The target is ribosome-binding factor A from an unclassified Spirochaetota bacterium, a protein that helps the small ribosomal subunit mature. The site spans helices, strands and connecting loops, and offers hydrophobic side chains, exposed backbone and several charged residues.

Target sequence: MDYRTQKLEELIKEKLSLLLVKGLKDPRLLDSFITILDVKLARDGRSAKVIISVIGSEKEKSDAIRGFESARGFIQMKIGKELRVKYIPHLYFQLDDETEDRVRLVHRLIELERGEE

The starting design is a helical minibinder of 68 residues: DRERREATEAYREARRELRRAPESELRPVLRRAARRFRRLQRAFGEGVSRSIRRQLNDFLNMLLRAVR

The predicted pose of the binder on its target:
Amino acid sequence: MDYRTQKLEELIKEKLSLLLVKGLKDPRLLDSFITILDVKLARDGRSAKVIISVIGSEKEKSDAIRGFESARGFIQMKIGKELRVKYIPHLYFQLDDETEDRVRLVHRLIELERGEE
Amino acid sequence: DRERREATEAYREARRELRRAPESELRPVLRRAARRFRRLQRAFGEGVSRSIRRQLNDFLNMLLRAVR
Repeated sequence: MDYRTQKLEELIKEKLSLLLVKGLKDPRLLDSFITILDVKLARDGRSAKVIISVIGSEKEKSDAIRGFESARGFIQMKIGKELRVKYIPHLYFQLDDETEDRVRLVHRLIELERGEE
Repeated sequence: DRERREATEAYREARRELRRAPESELRPVLRRAARRFRRLQRAFGEGVSRSIRRQLNDFLNMLLRAVR
């Protein structure tokens, strides 16, 4: 694991987290319970996945993603000004897969308790 | 679910305070939010879902790192 890549991922995560609470005005981002869990840079450094956790309905989750996508240009501009890199990576916003893993685990436990296989 | 709504309201309150505060005061605001979140989690007891507890804790950790 490259320390420079890890440092940039953490810096993007930190700046985005501050921007979320201080600077983004989209109601879909203001009214939803959102946490930035992780930022993963692509190997070429030209893009990054932003992993987001949202507590709420499926509508609130999709609205949060749409809010981030609508604000992508603004986010990249603001974060780019604060970074010392030549180019801010393009940000792709994704919901956390952990919710799927939890649903699968709970479903499996229910099946075992009821004897369903 | 009432516990999810209470957690969301506490989160929204913390965000409103952070929005108003100057950047130099963000750590004190986050410490107050952390105390409120801990009291809330104790009041819920074992009924609070692990995902809600994790989300509250991750939010605090995310921002405490960011204002370091």

All structures and binding outcomes here are computed, and none is measured. Each design makes one change to the reference, meaning the best design so far.

## Design 1: Y11P

For the Y11P variant, predicted affinity falls sharply relative to the reference. In the binder's first helix, Y11 rests against target F33 and hydrogen-bonds to the backbone of target I34. Proline removes both ring and hydroxyl and tends to disrupt helices, any of which could explain why no reliable complex is predicted.

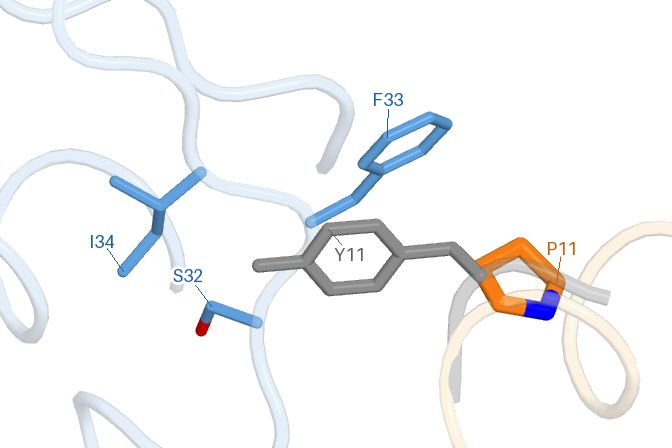
Y11P overlaid on the reference pose, with the old side chain gray, the new one orange, and target S32, F33 and I34 blue. Only one of the repeated predictions is pictured each time, with dashes for its possible hydrogen bonds; the discussion ignores those that don't recur across predictions.

## Design 2: R15D

R15D, placed in the reference, shifts predicted binding very unfavorably. Binder R15 hydrogen-bonds to the backbone of target L20 and L29 while lying against L20, V21 and L30. The variant has no dependable placement, probably because aspartate is short and cannot donate hydrogen bonds to backbone carbonyls.

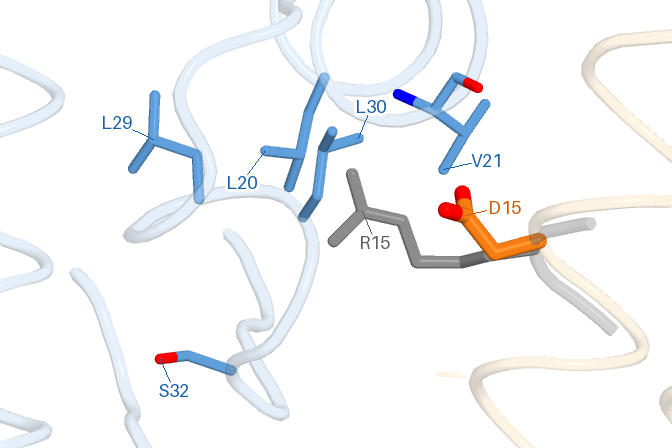
R15D overlaid on the reference pose near target L20, V21, L29 and L30.

## Design 3: R15F

The R15F variant's predicted affinity decreases steeply, and its position on the target is uncertain. Phenylalanine could in principle cover target L20, V21 and L30, but it cannot replace arginine's hydrogen bonds. Hydrophobic bulk alone seems insufficient here.

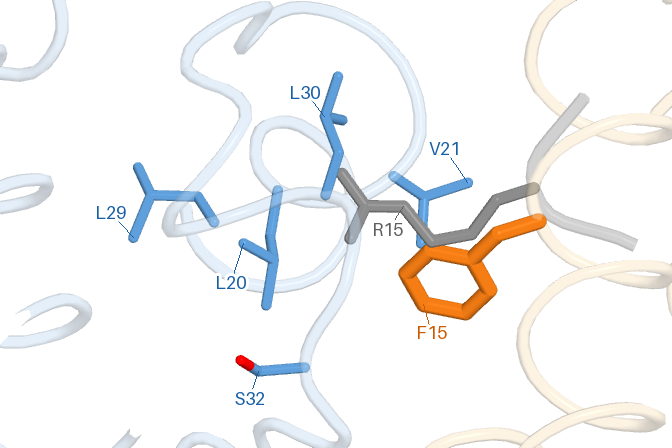
R15F with target L20, V21, L29 and L30.

## Design 4: R15Q

For R15Q, computed affinity falls, though less severely than with aspartate or phenylalanine. Glutamine can donate hydrogen bonds, which may soften the loss, but it lacks arginine's reach and charge. There is no trustworthy pose to check this against, and R15 stays.

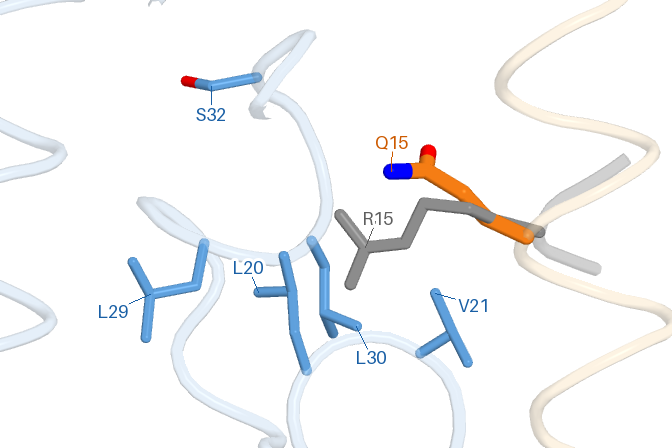
R15Q overlaid on the reference pose beside target L20, V21, L29 and L30.

## Design 5: M62F

M62F shifts predicted binding favorably and becomes part of the reference. In the binder's third helix, methionine touches target S17, T35 and I36, whereas phenylalanine sits against S17, L18 and V21, a largely hydrophobic helical patch that plausibly suits a ring.

The binder also moves. Its A7 now meets target F33, and its Y11 meets V21 and S32. Binder R15 loses its packing against target L20, and the hydrogen bonds from the R19 backbone to target K22 and from Q55 to target T35 disappear. The gain may reflect this whole rearrangement.

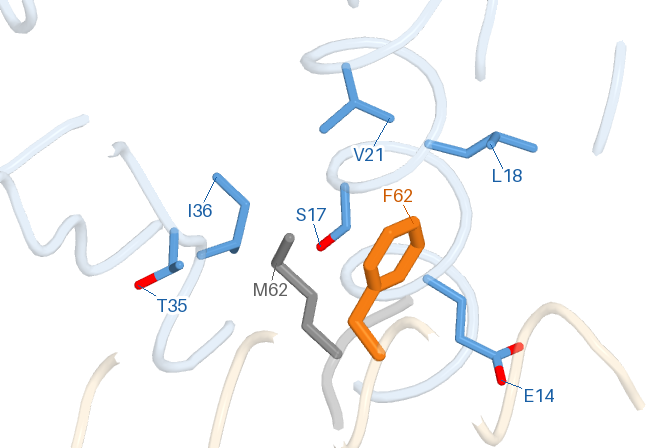
M62F with target S17, L18, V21, T35 and I36.

## Design 6: F59Y

The F59Y variant's modelled affinity decreases greatly. In the reference, binder F59 nestles among target V21, F33 and T35. Tyrosine adds only a hydroxyl, yet no convincing complex emerges, suggesting that the group lacks either room or a hydrogen-bonding partner.

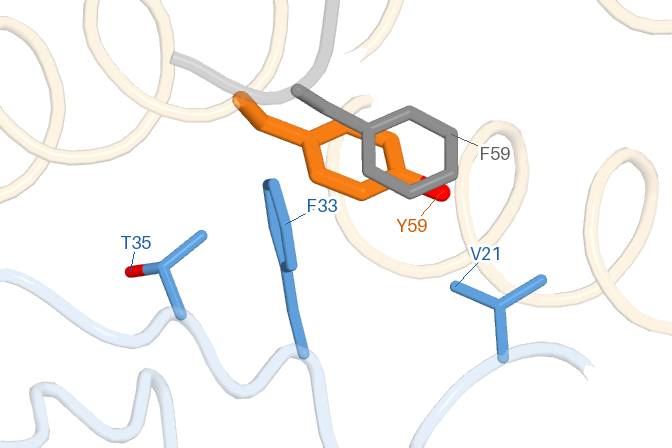
F59Y among target V21, F33 and T35.

## Design 7: R54Q

With R54Q, expected affinity falls far below the reference. Binder R54, paired with target E98 at the start, now forms a salt bridge with D96. Neutral glutamine gives no reliable pose, so a long, positive side chain appears important beside these acidic residues.

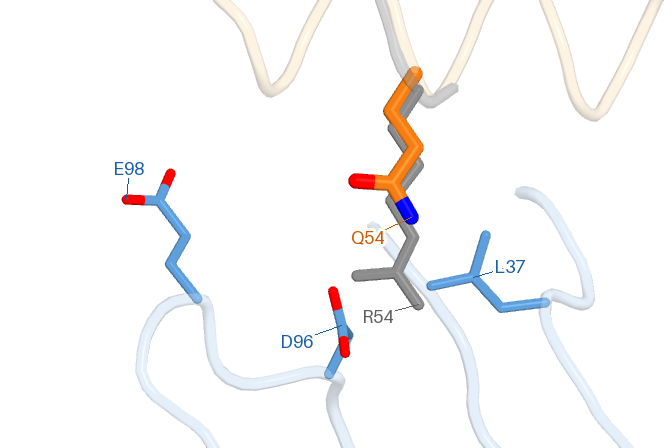
R54Q with target L37, D96 and E98.

## Design 8: L18N

Putting L18N into the reference makes predicted binding much weaker. Binder L18 leans on target V21, and its backbone hydrogen-bonds to K22. Asparagine keeps the same backbone, so lost hydrophobic packing or its poorer fit to a helix is the likelier cause, although the variant cannot be placed with certainty.

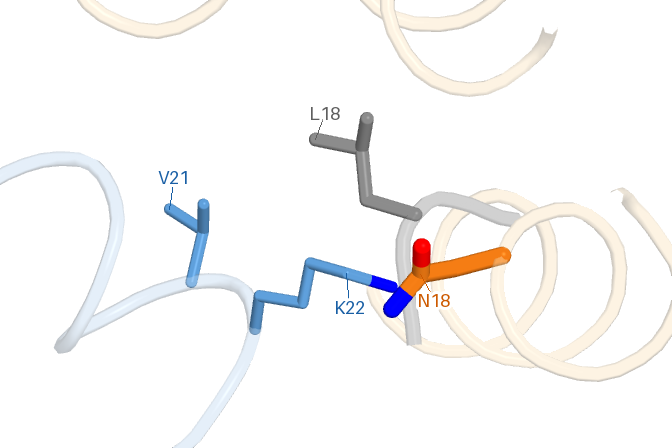
Binder L18N overlaid on the reference pose near target V21 and K22.

## Design 9: F59L

The F59L variant's predicted affinity decreases sharply, leaving no well-defined complex. Leucine is still hydrophobic, but it probably cannot fill the space between target V21, F33 and T35 as the larger, flat ring does.

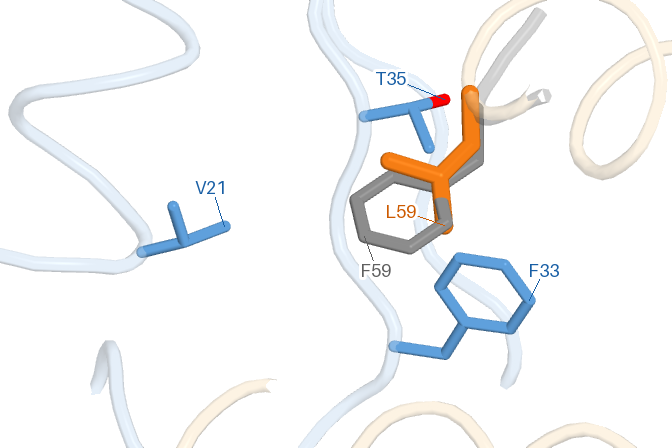
F59L overlaid on the reference pose with target V21, F33 and T35.

## Design 10: F59N

For F59N, computed affinity falls steeply and the pose is again unresolved. A small polar amide replaces the ring that covers target V21, F33 and T35. Together with tyrosine and leucine, this suggests that both shape and nonpolar character matter, and F59 is retained.

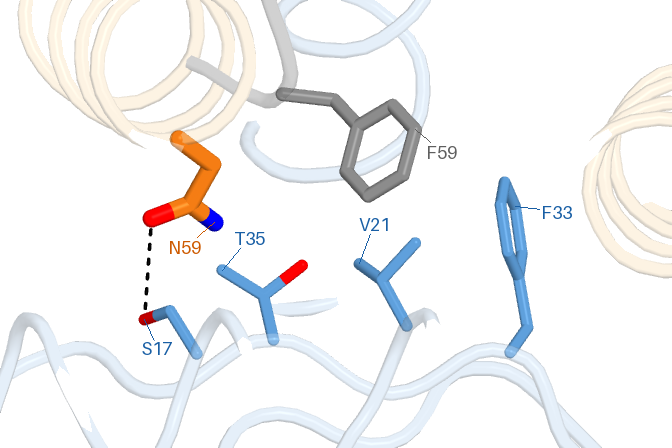
F59N with target S17, V21, F33 and T35.

## Design 11: R19F

R19F moves predicted binding in a favorable direction and is carried forward. Binder R19 hydrogen-bonds to the backbone of target L20, V21 and L24 and touches V21 and K22. Phenylalanine instead lies against target K25, presumably along its hydrocarbon stem.

Meanwhile, binder R15 regains packing with target L20 and loses a hydrogen bond to the L30 backbone. Neighboring arginines may have been crowding the same stretch of target, but the contacts alone do not explain the gain.

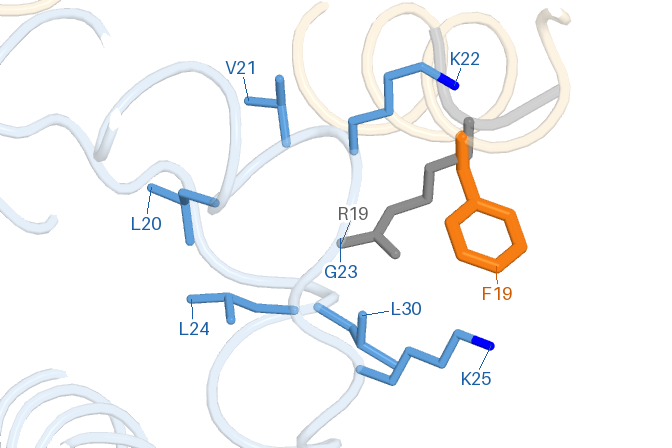
R19F with target L20, V21, K22, L24 and K25.

## Design 12: L56T

The L56T variant's expected affinity decreases greatly. Binder L56 presses against target F33, whereas the shorter, more polar threonine only grazes it. Close hydrophobic coverage of this ring appears to matter.

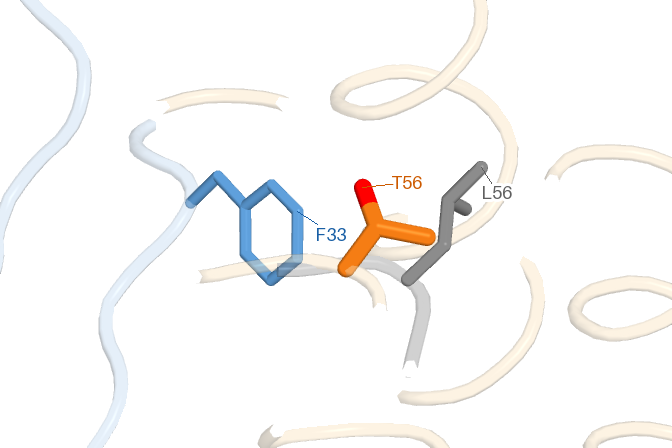
L56T beside target F33.

## Design 13: Q55A

For Q55A, predicted affinity rises, making this the new reference. Binder Q55 hydrogen-bonds to the backbone of target F33 and S53 and to the S53 side chain, and touches F33, T35, S53 and I55. Alanine keeps only the packing against F33 and I55.

Elsewhere, binder F19 reaches target K22, R50 forms a salt bridge with target E100, and S51 hydrogen-bonds to target D101. Binder Y11 loses contact with target V21, and R15 loses a bond to the target's L24 backbone. A smaller residue may let the helix settle better, and glutamine's bonds may not repay the cost of shedding water.

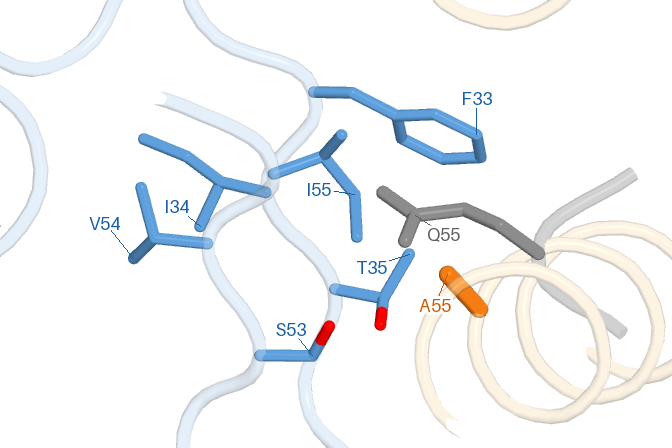
Q55A with target F33, T35, S53 and I55.

## Design 14: R15K

R15K, introduced into the reference, shifts modelled binding unfavorably. Lysine touches target V21 and bonds to the backbone of L29 and L30, but gives up arginine's bond to L20 and its packing against L20 and L30. Binder F59 gains contact with target V21, while F19 loses target K22. Positive charge is apparently not enough without arginine's broad hydrogen-bonding head.

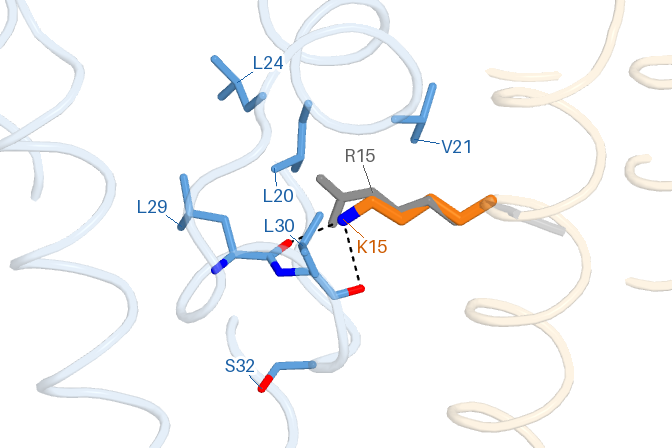
R15K with target L20, V21, L29 and L30.

## Design 15: F37K

The F37K variant's computed affinity decreases sharply, with no credible placement on the target. F37, in the binder's second helix, contacts target F33. Lysine probably brings an unwelcome charge into this hydrophobic cluster and might also disturb the binder's own fold.

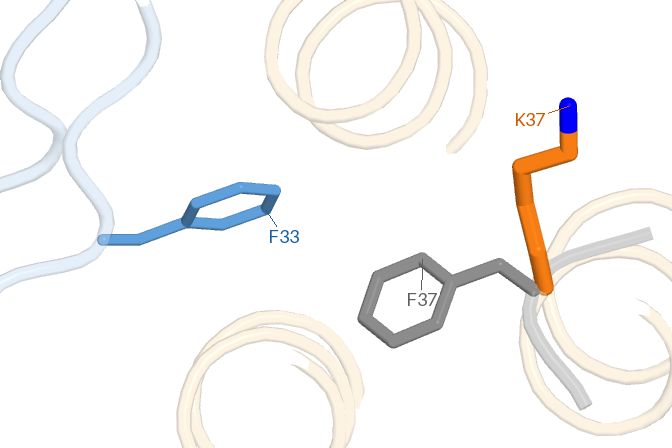
F37K overlaid on the reference pose beside target F33.

## Design 16: Y11A

For Y11A, predicted affinity falls far below the reference, and the pose is uncertain. Alanine cannot reproduce tyrosine's packing against target S32 and F33 or its bond to the I34 backbone. Since alanine suits helices, this points to the tyrosine side chain itself, which the proline result could not establish.

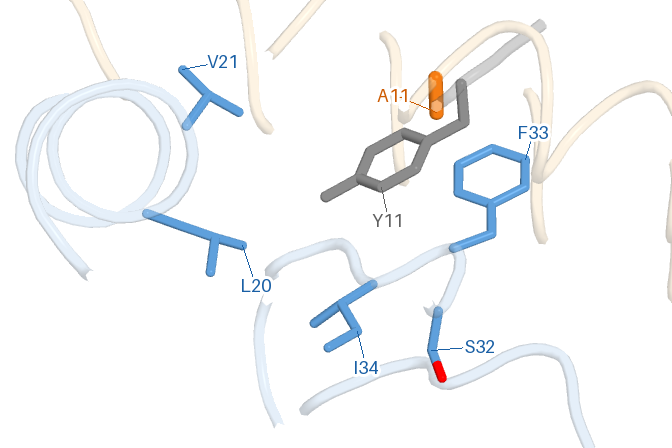
Y11A overlaid on the reference pose with target S32, F33 and I34.

## Design 17: D58N

D58N shifts predicted binding favorably and is kept. Binder D58 forms a salt bridge with target K13 and touches L37. Asparagine retains the L37 contact and hydrogen-bonds to K13, T35 and the I36 backbone. Its amide both donates and accepts hydrogen bonds, which likely suits this strand better than a carboxylate does.

Binder R15 also recovers its bond to the target's L24 backbone, F59 trades target T35 for V21, and S51 loses its bond to target D101.

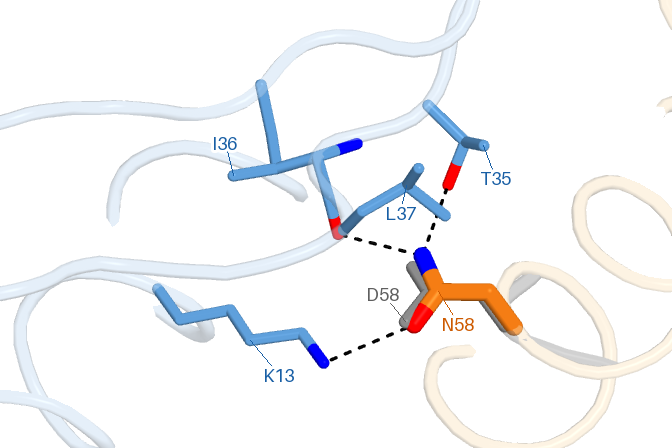
D58N with target K13, T35, I36 and L37.

## Design 18: L18I

The L18I variant's predicted affinity is about the same, so the reference keeps leucine. Isoleucine preserves the contact with target V21 and the backbone hydrogen bond to K22, and adds packing against K22 without clear benefit. The position seems to tolerate another hydrophobic shape of similar size.

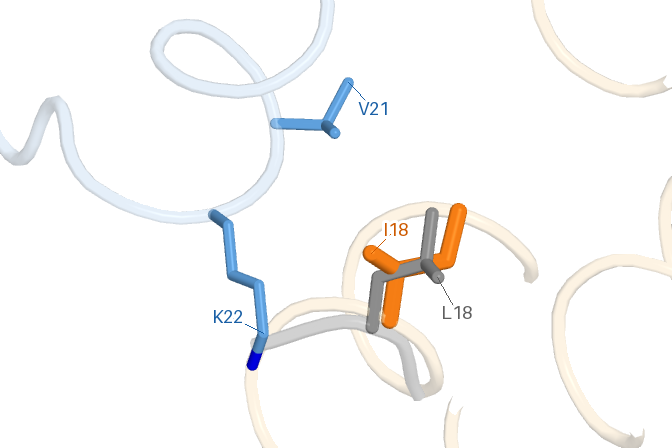
Binder L18I with target V21 and K22.

## What the predictions favor

The best design combines M62F, R19F, Q55A and D58N. It is predicted to bind far better than the start, with a confidently modelled interface.

Final sequence: DRERREATEAYREARRELFRAPESELRPVLRRAARRFRRLQRAFGEGVSRSIRRALNNFLNFLLRAVR

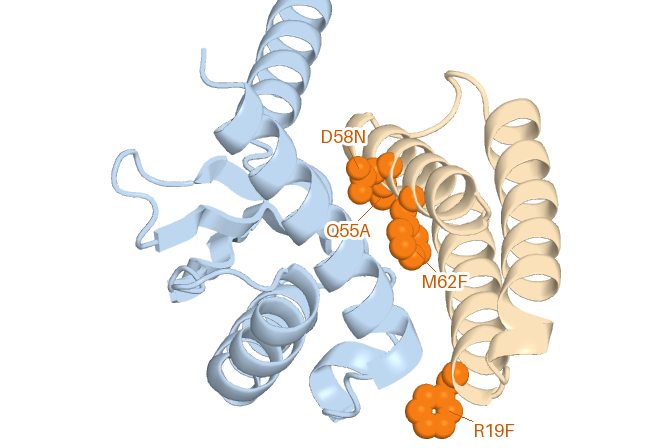
The final complex, with the target pale blue, the binder pale orange, and the side chains changed from the start as orange spheres.

The predictions favor close hydrophobic coverage of target F33 and V21. Binder Y11, F37, L56 and F59 surround F33, with tyrosine also bonding to the target backbone and a small alanine preferred to glutamine at 55. Around target V21, they favor phenylalanine at binder position 62 and leucine or isoleucine at 18, with phenylalanine at 19 reaching target K25.

The favored polar residues on the binder are arginine at 15 for the target's exposed backbone, arginine at 54 for its acidic patch, and asparagine at 58 for the strand at T35 and I36. The changes to avoid, by these predictions, are removing the ring at 11, replacing the arginine at 15 (even with lysine), neutralizing 54, putting polar residues at 18, 37 or 56, and exchanging F59, even for tyrosine or leucine.